Designing a minibinder for a Flavobacterium TonB-dependent receptor

The target is a TonB-dependent receptor from Flavobacterium, or possibly one domain of it: MKKIISLFFCHLAILSFGQEAATKSKVIRGFVFDNSYYASIPLPAVEIPIEIIGMERKTKTDNDGKFEIEAKEGDVLIIHDAFIKTQKILITDKNCYEINLGTVIESYPIYFQSKKVARQNSRYYRKLVKKVMKKIESGFYNCLD

The starting binder is: GFEEALEEFLEFLKNEFGFSDDEIEEVREMLKENKASKDDLSEEGFQELAGQYFVVIVYEIKIKARKNNVSKEKFNKAVDLLDQVIPSA

Predicted starting complex, target first:
């Protein structure tokens, strides 16, 4: 009795997933961050190509690292960049995705930060970080719910 | 020297990454400020500031590379040229 019910539920679950994946299209959004640098915060990855495998549907991240694309559960996003390994993301029931890129850059110097020298920050660096932090603090990057 | 390395780097950015004249002058200003700061900072302070300039400049290079479909090989060369301009401690 117990084993037969378990097999029956497993069979129903397989059919249910296939049915929903085949019939529902939705607009998903995401945020892509480039954390390949020794920065104090993640930086938005700008101009990143986003595609769905097997389809002509493409987009790019904007100046905030944000993208929107029509997709359905079971689709696979491909994130393509000259400076990272290609990443694949499975679309699930979530509508918002936070994606953190690694790096394949192998020939740049290792820099470190000391708490003692925080007051000697470049004005250019502070301007970049402040702009990103303002958006983080406002909840712009929040994949709520 | 510094000036020769700086001009080689900036010319490479302009020709291969499509930096505008205004963007090139901004990068030039950053790298000259970094070099000038070495006499006024501790070794640790200079390394921190150099790292901050490196982050800002490479971040912009990546954006340009994506917009203009610049190869990984050319990107790596740009980083190598930048490393020759930013003095290590």
């Amino acid at each position: 009795m117990k084993k037969i019910i378990s097999l029956f539920f497993c069979h129903l679950a397989i059919l249910s997933f296939g049915q929903e994946a085949a019939t529902k299209s939705k607009v998903i959004r995401g945020f892509v961050f480039d954390n390949s640098y020794y920065a104090s915060i993640p930086l938005p990855a700008v101009e990143i190509p986003i595609e769905i495998i097997g389809m002509e549907r493409k987009t790019k991240t904007d100046n905030d690292g944000k993208f929107e694309i029509e997709a359905k559960e079971g689709d696979v996003l491909i994130i393509h960049d000259a400076f990272i390994k290609t990443q694949k993301i499975l679309i699930t029931d979530k509508n918002c995705y936070e994606i953190n890129l690694g790096t394949v850059i192998e020939s740049y110097p290792i820099y470190f930060q000391s708490k003692k020298v925080a007051r000697q920050n470049s004005r250019y660096y502070r301007k970049l970080v402040k702009k990103v932090m303002k958006k983080i603090e406002s909840g712009f990057y929040n994949c709520l719910d | 020297g510094f000036e020769e390395a700086l001009e080689e780097f900036l010319e490479f950015l302009k020709n291969e990454f499509g930096f505008s004249d205004d963007e090139i002058e901004e990068v030039r200003e950053m790298l000259k400020e970094n070099k000038a700061s070495k006499d006024d900072l501790s070794e640790e302070g200079f390394q921190e500031l150099a790292g901050q300039y490196f982050v800002v400049i490479v971040y912009e290079i990546k954006i340009k590379a994506r917009k203009n479909n610049v190869s990984k090989e050319k990107f790596n060369k740009a980083v190598d040229l930048l490393d020759q301009v930013i003095p290590s401690a």

All structures here are computed, and every statement about binding is a prediction drawn from a modeled interface, not a measurement.

1. Each mutant is compared with the template, the best design so far, which at first is the starting binder. What does Glu33Pro do in the binder's second helix? Prediction: affinity falls sharply. Glu33 forms a salt bridge with target Arg123, whereas proline only grazes target Val117. The pose shifts: binder Leu41 and Phe46 find new contacts, but binder Glu29 loses its bonds to target Arg123 and Tyr124, and binder Leu49 leaves target Ser122. Proline lacks a backbone NH, so it may distort the helix as well as remove a charge.

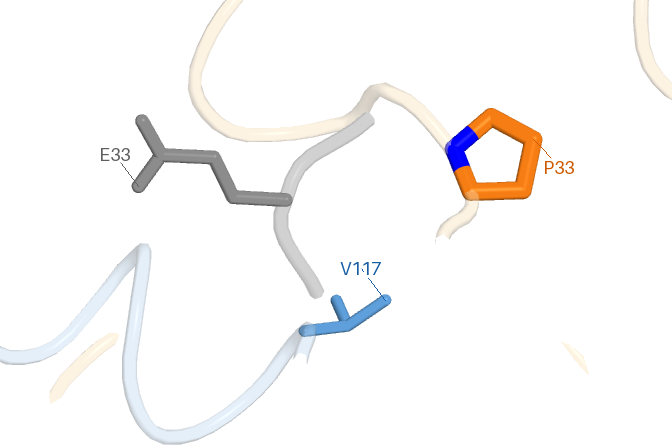
Glu33Pro near target Val117, with the old binder laid onto the new pose, the old side chain gray, the new one orange and the target blue. Throughout, dashed lines are the polar contacts of just the one model drawn; the text counts only contacts that most of the models share.

2. How does Glu29Trp, one turn earlier, compare? Prediction: a large fall in affinity. Glu29 pairs with target Arg123 and hydrogen-bonds to target Tyr124. Tryptophan lies against Arg123 but keeps neither bond, which suggests that an aromatic surface is a poor replacement for a carboxylate beside this positive charge.

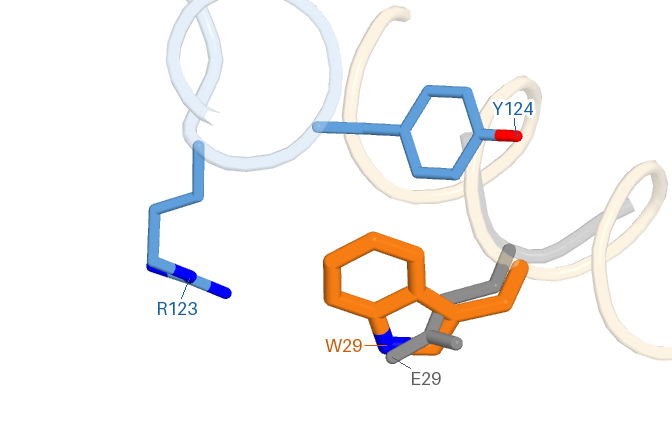
Glu29Trp with target Arg123 and Tyr124.

3. What happens with Arg66Gln, in the binder's third helix? Prediction: affinity falls steeply. Arg66 forms salt bridges with target Asp34 and Asp81, hydrogen-bonds to the backbone of target Val46, and rests against target Glu47, Ile48 and Phe83. The mutant yields no reliable pose, so its contacts cannot be read. Glutamine is shorter and neutral, and probably cannot satisfy this acidic site.

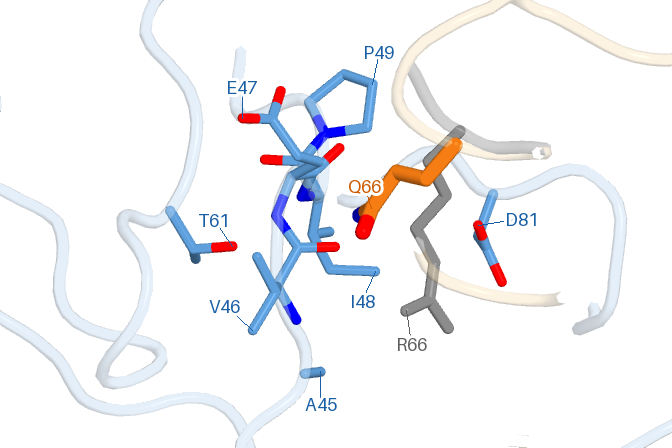
Arg66Gln laid onto the template's pose, with target residues including Val46, Glu47, Ile48 and Asp81.

4. What follows from Asn76Asp, in the binder's fourth helix? Prediction: affinity stays about the same, and the template is kept. Neither side chain holds a steady contact with the target. Binder Arg66 loses its salt bridge to target Asp34, so that particular link appears dispensable.

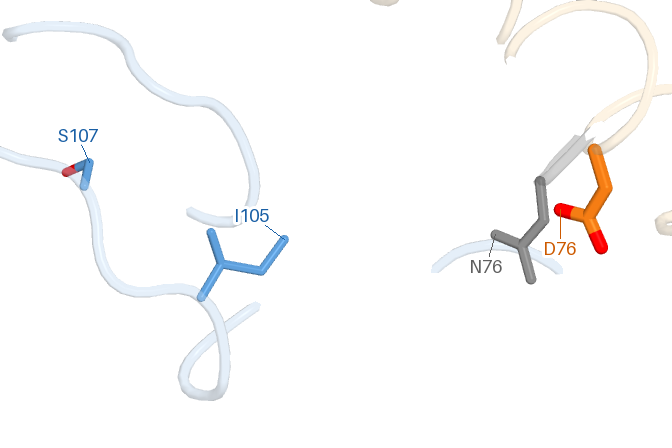
Asn76Asp with target Ile105 and Ser107.

5. And the opposite exchange, Asp83Asn, further along that helix? Prediction: affinity is essentially unchanged, and the swap is not adopted. Both side chains touch target Pro109, and asparagine adds a hydrogen bond to the backbone of target Ser107. A new bond need not be a net gain, perhaps because it replaces bonds to water.

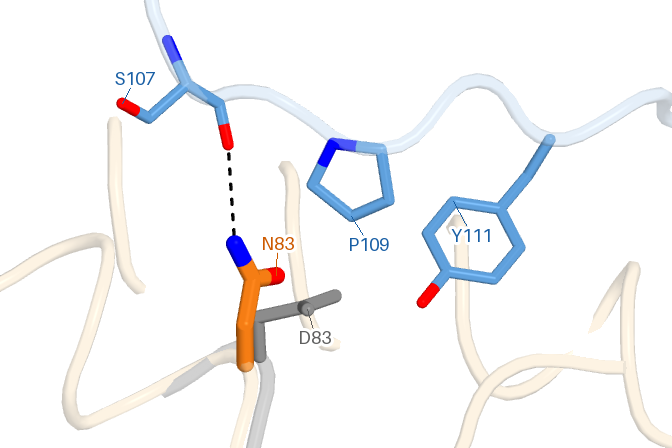
Asp83Asn with target Ser107, Pro109 and Tyr111.

6. What does Asn69Asp do in the loop after the binder's third helix? Prediction: affinity holds level, leaving the template as it is. The position has no lasting target contact before or after, so the added charge presumably meets only solvent.

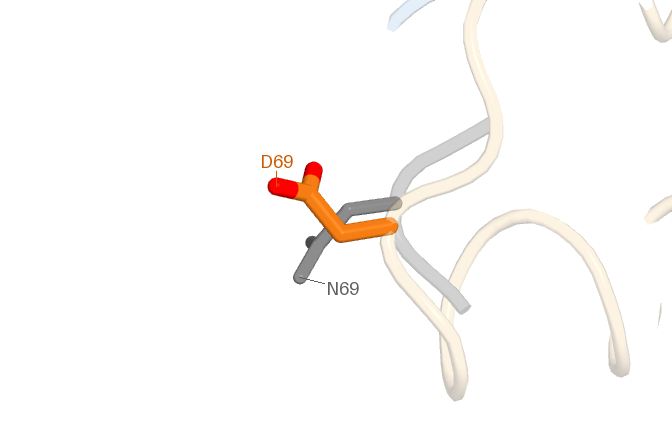
Asn69Asp, with no target residue close enough to be drawn.

7. How does the binder respond to Arg66Ser? Prediction: affinity falls far below the template's. As with glutamine, no dependable pose emerges. Serine has neither the charge to pair with the target's aspartates nor arginine's reach along target Ile48 and Phe83. The two mutants together suggest that polarity alone is not enough here.

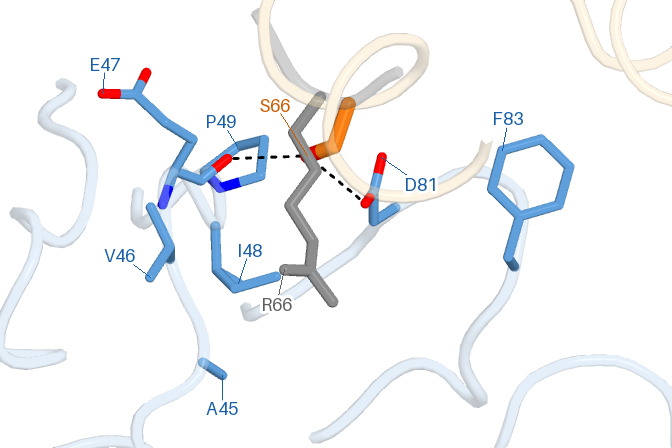
Arg66Ser with target residues including Val46, Ile48, Asp81 and Phe83.

8. What about Lys62Trp, one turn earlier in the third helix? Prediction: affinity falls. Lys62 forms a salt bridge with target Asp34, hydrogen-bonds to target Ser36, and lies against target Tyr37 and Phe83. Tryptophan keeps Tyr37 and reaches target Ile84 and Val104, but gives up the polar bonds. Binder Lys72 and Asp83 gain contacts, while binder Arg66 also lets go of Asp34. Leaving that aspartate without a positive partner is the likely cost.

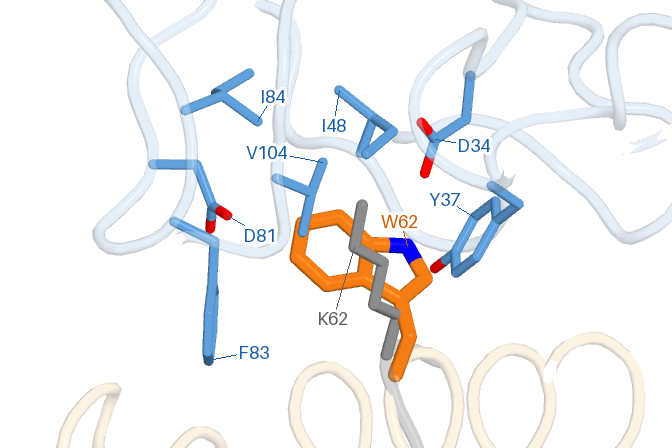
Lys62Trp with target residues including Asp34, Tyr37, Phe83, Ile84 and Val104.

9. What does Asp39Pro do in the binder's second helix? Prediction: affinity rises, and this mutant becomes the template. Neither residue touches the target steadily, so contacts do not explain the gain. Proline may restrict the local backbone in a useful way, but that is conjecture.

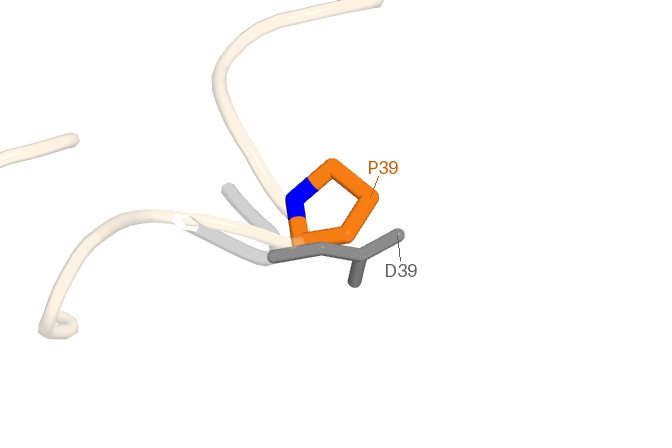
Asp39Pro, with no target residue near enough to be shown.

10. With Pro39 in place, how does Met30Arg fare in the same helix? Prediction: affinity falls heavily. Both side chains lie against target Tyr124, but in the mutant binder Glu26 loses its contact with that ring and binder Glu29 loses its hydrogen bond to it. Nonpolar methionine probably suits the ring better than a charged group, which may also unsettle its neighbors.

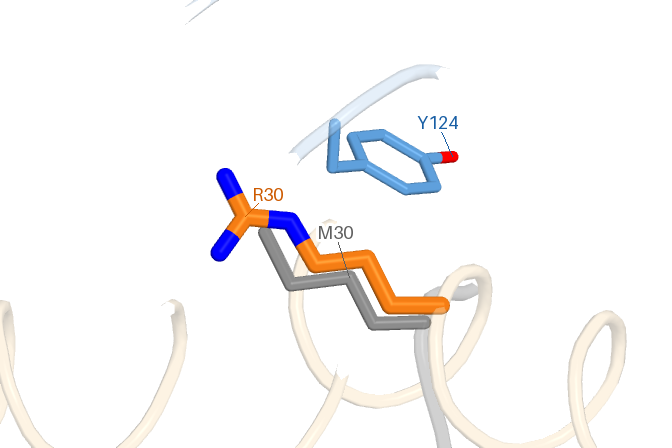
Met30Arg with target Tyr124.

11. What is the effect of Tyr53His, in the binder's third helix? Prediction: affinity rises, and His53 joins Pro39 in the template. Tyrosine rests against target Ser122 and Tyr124. Histidine gives up Tyr124 but stays against Ser122 and now hydrogen-bonds to it. The smaller ring seems to place a polar nitrogen where the serine can use it.

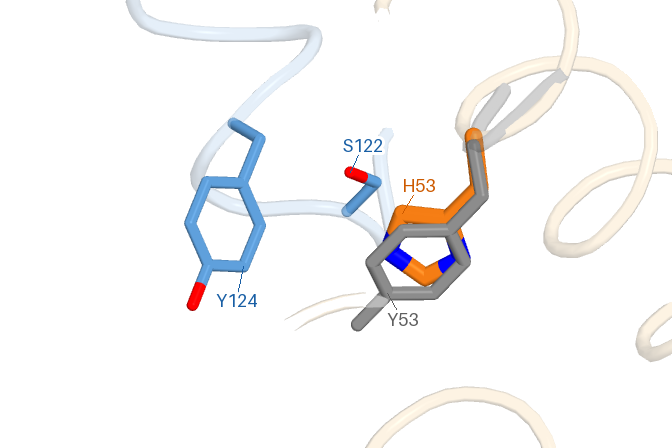
Tyr53His with target Ser122 and Tyr124.

12. What happens one turn later, with Val56Ala? Prediction: there is a large fall in affinity. Valine nestles against target Tyr124 and Tyr125, while alanine reaches only Tyr124. The missing methyl groups probably leave a gap beside the aromatic rings.

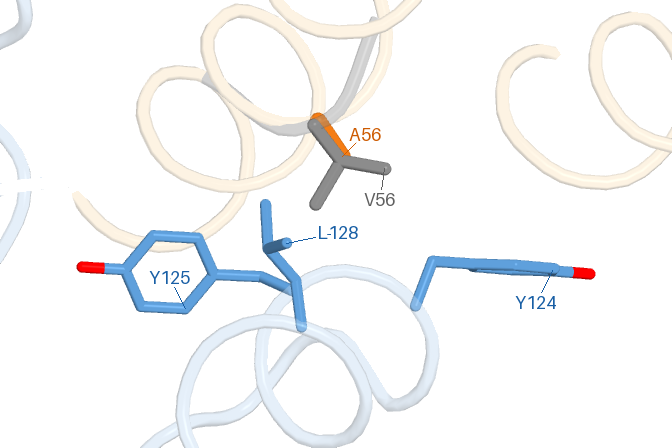
Val56Ala with target Tyr124, Tyr125 and Leu128.

13. How does His53Ala compare with the template? Prediction: affinity falls markedly. Histidine's hydrogen bond and close contact with target Ser122 both disappear, and alanine makes no steady contact in their place. Taken with tyrosine, this suggests that the position needs enough bulk to reach the target and benefits further from a well-placed polar atom.

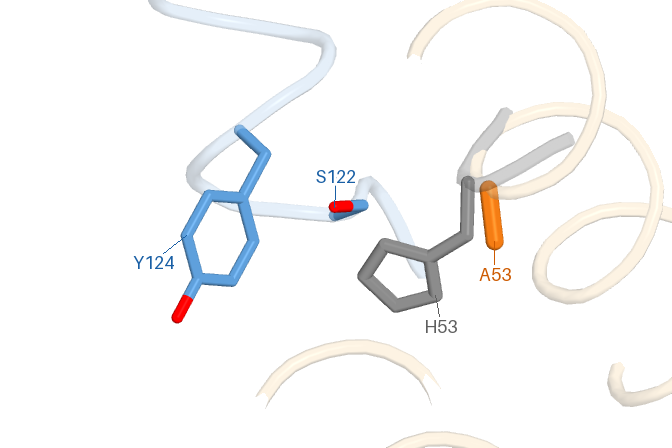
His53Ala with target Ser122 and Tyr124.

14. What does Lys67Leu do, late in the binder's third helix? Prediction: affinity falls a long way. Lys67 lies against target Glu47 without forming a salt bridge, and the mutant cannot be placed on the target with confidence. That modest contact does not fully explain the loss, though a flexible positive side chain plausibly suits the acidic neighbor better than a branched nonpolar one.

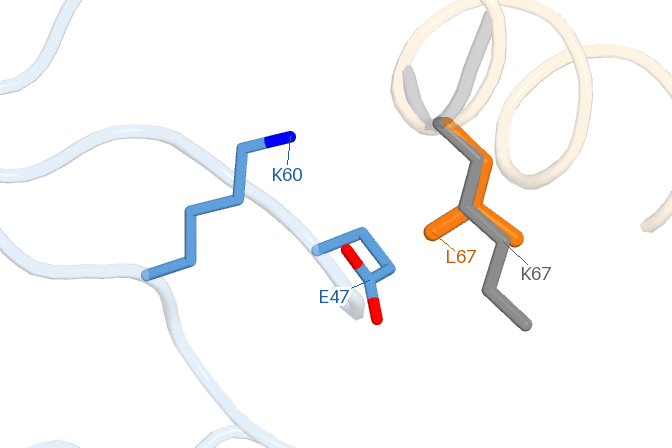
Lys67Leu laid onto the template's pose, with target Glu47 and Lys60.

15. What about Gly45Tyr, early in the same helix? Prediction: affinity hardly moves, so the template stands. Glycine only brushes target Asn121, whereas tyrosine presses against it and adds a backbone hydrogen bond. Binder Glu48 also bonds to Asn121. However, binder Glu33 loses its salt bridge to target Arg123, and binder Lys62 leaves target Phe83, so gains and losses may cancel. This also suggests that Glu33Pro suffers from more than its missing salt bridge.

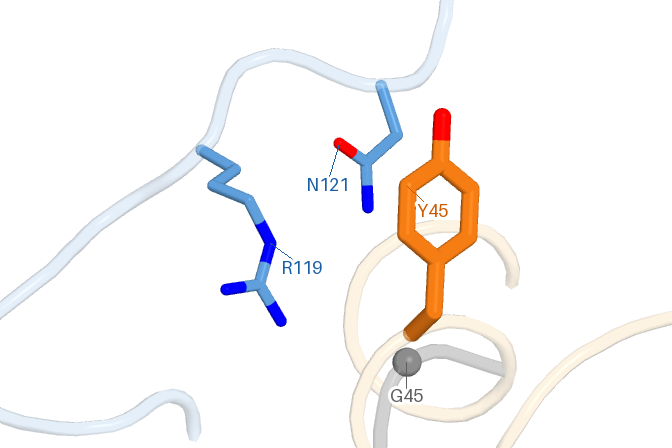
Gly45Tyr with target Arg119 and Asn121.

16. How does Ala50Phe, also in the third helix, turn out? Prediction: affinity remains much the same, and the swap is not kept. Alanine skims target Tyr111 and Phe112, while phenylalanine settles against Tyr111 alone. The site appears to tolerate a large ring without rewarding it.

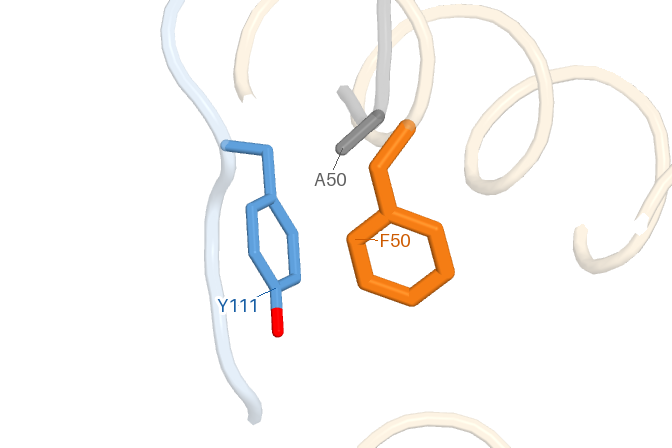
Ala50Phe with target Tyr111.

The best design carries Asp39Pro and Tyr53His. It has a confidently modeled interface and much higher predicted affinity than the starting binder: GFEEALEEFLEFLKNEFGFSDDEIEEVREMLKENKASKPDLSEEGFQELAGQHFVVIVYEIKIKARKNNVSKEKFNKAVDLLDQVIPSA

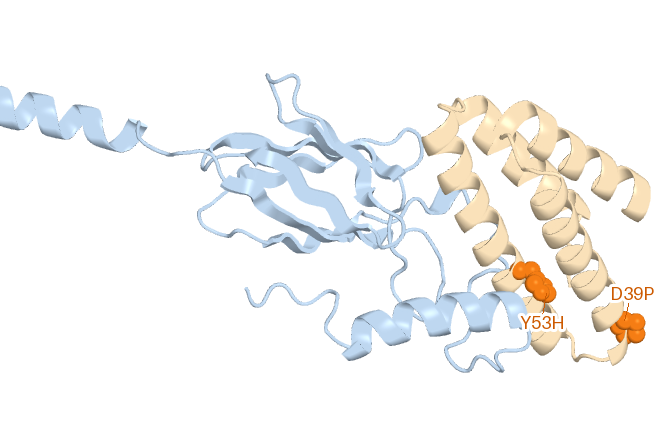
The final complex, with the target pale blue, the binder pale orange and the side chains that differ from the start as orange spheres.

What does this target want from a binder? The predictions favor a third helix that carries most of the interface. Its later turns need long, positive side chains: Lys62 for target Asp34, Arg66 for target Asp81 and the Val46 backbone, and Lys67 beside target Glu47. Its middle needs Val56 to fill the space against target Tyr124 and Tyr125, and does best with His53 bonding to target Ser122. Binder Phe54, Val55, Val58 and Tyr59 also cover nonpolar target surface, although no swap tests them.

On the binder's second helix, the predictions favor acidic Glu29 and Glu33 facing target Arg123, nonpolar Met30 against target Tyr124, and proline at position 39, away from the interface. They argue against proline at 33, arginine at 30, alanine at 53 or 56, and uncharged replacements at 29, 62, 66 or 67. Extra bulk at binder positions 45 and 50, and exchanges between asparagine and aspartate at 69, 76 and 83, bring no clear predicted benefit.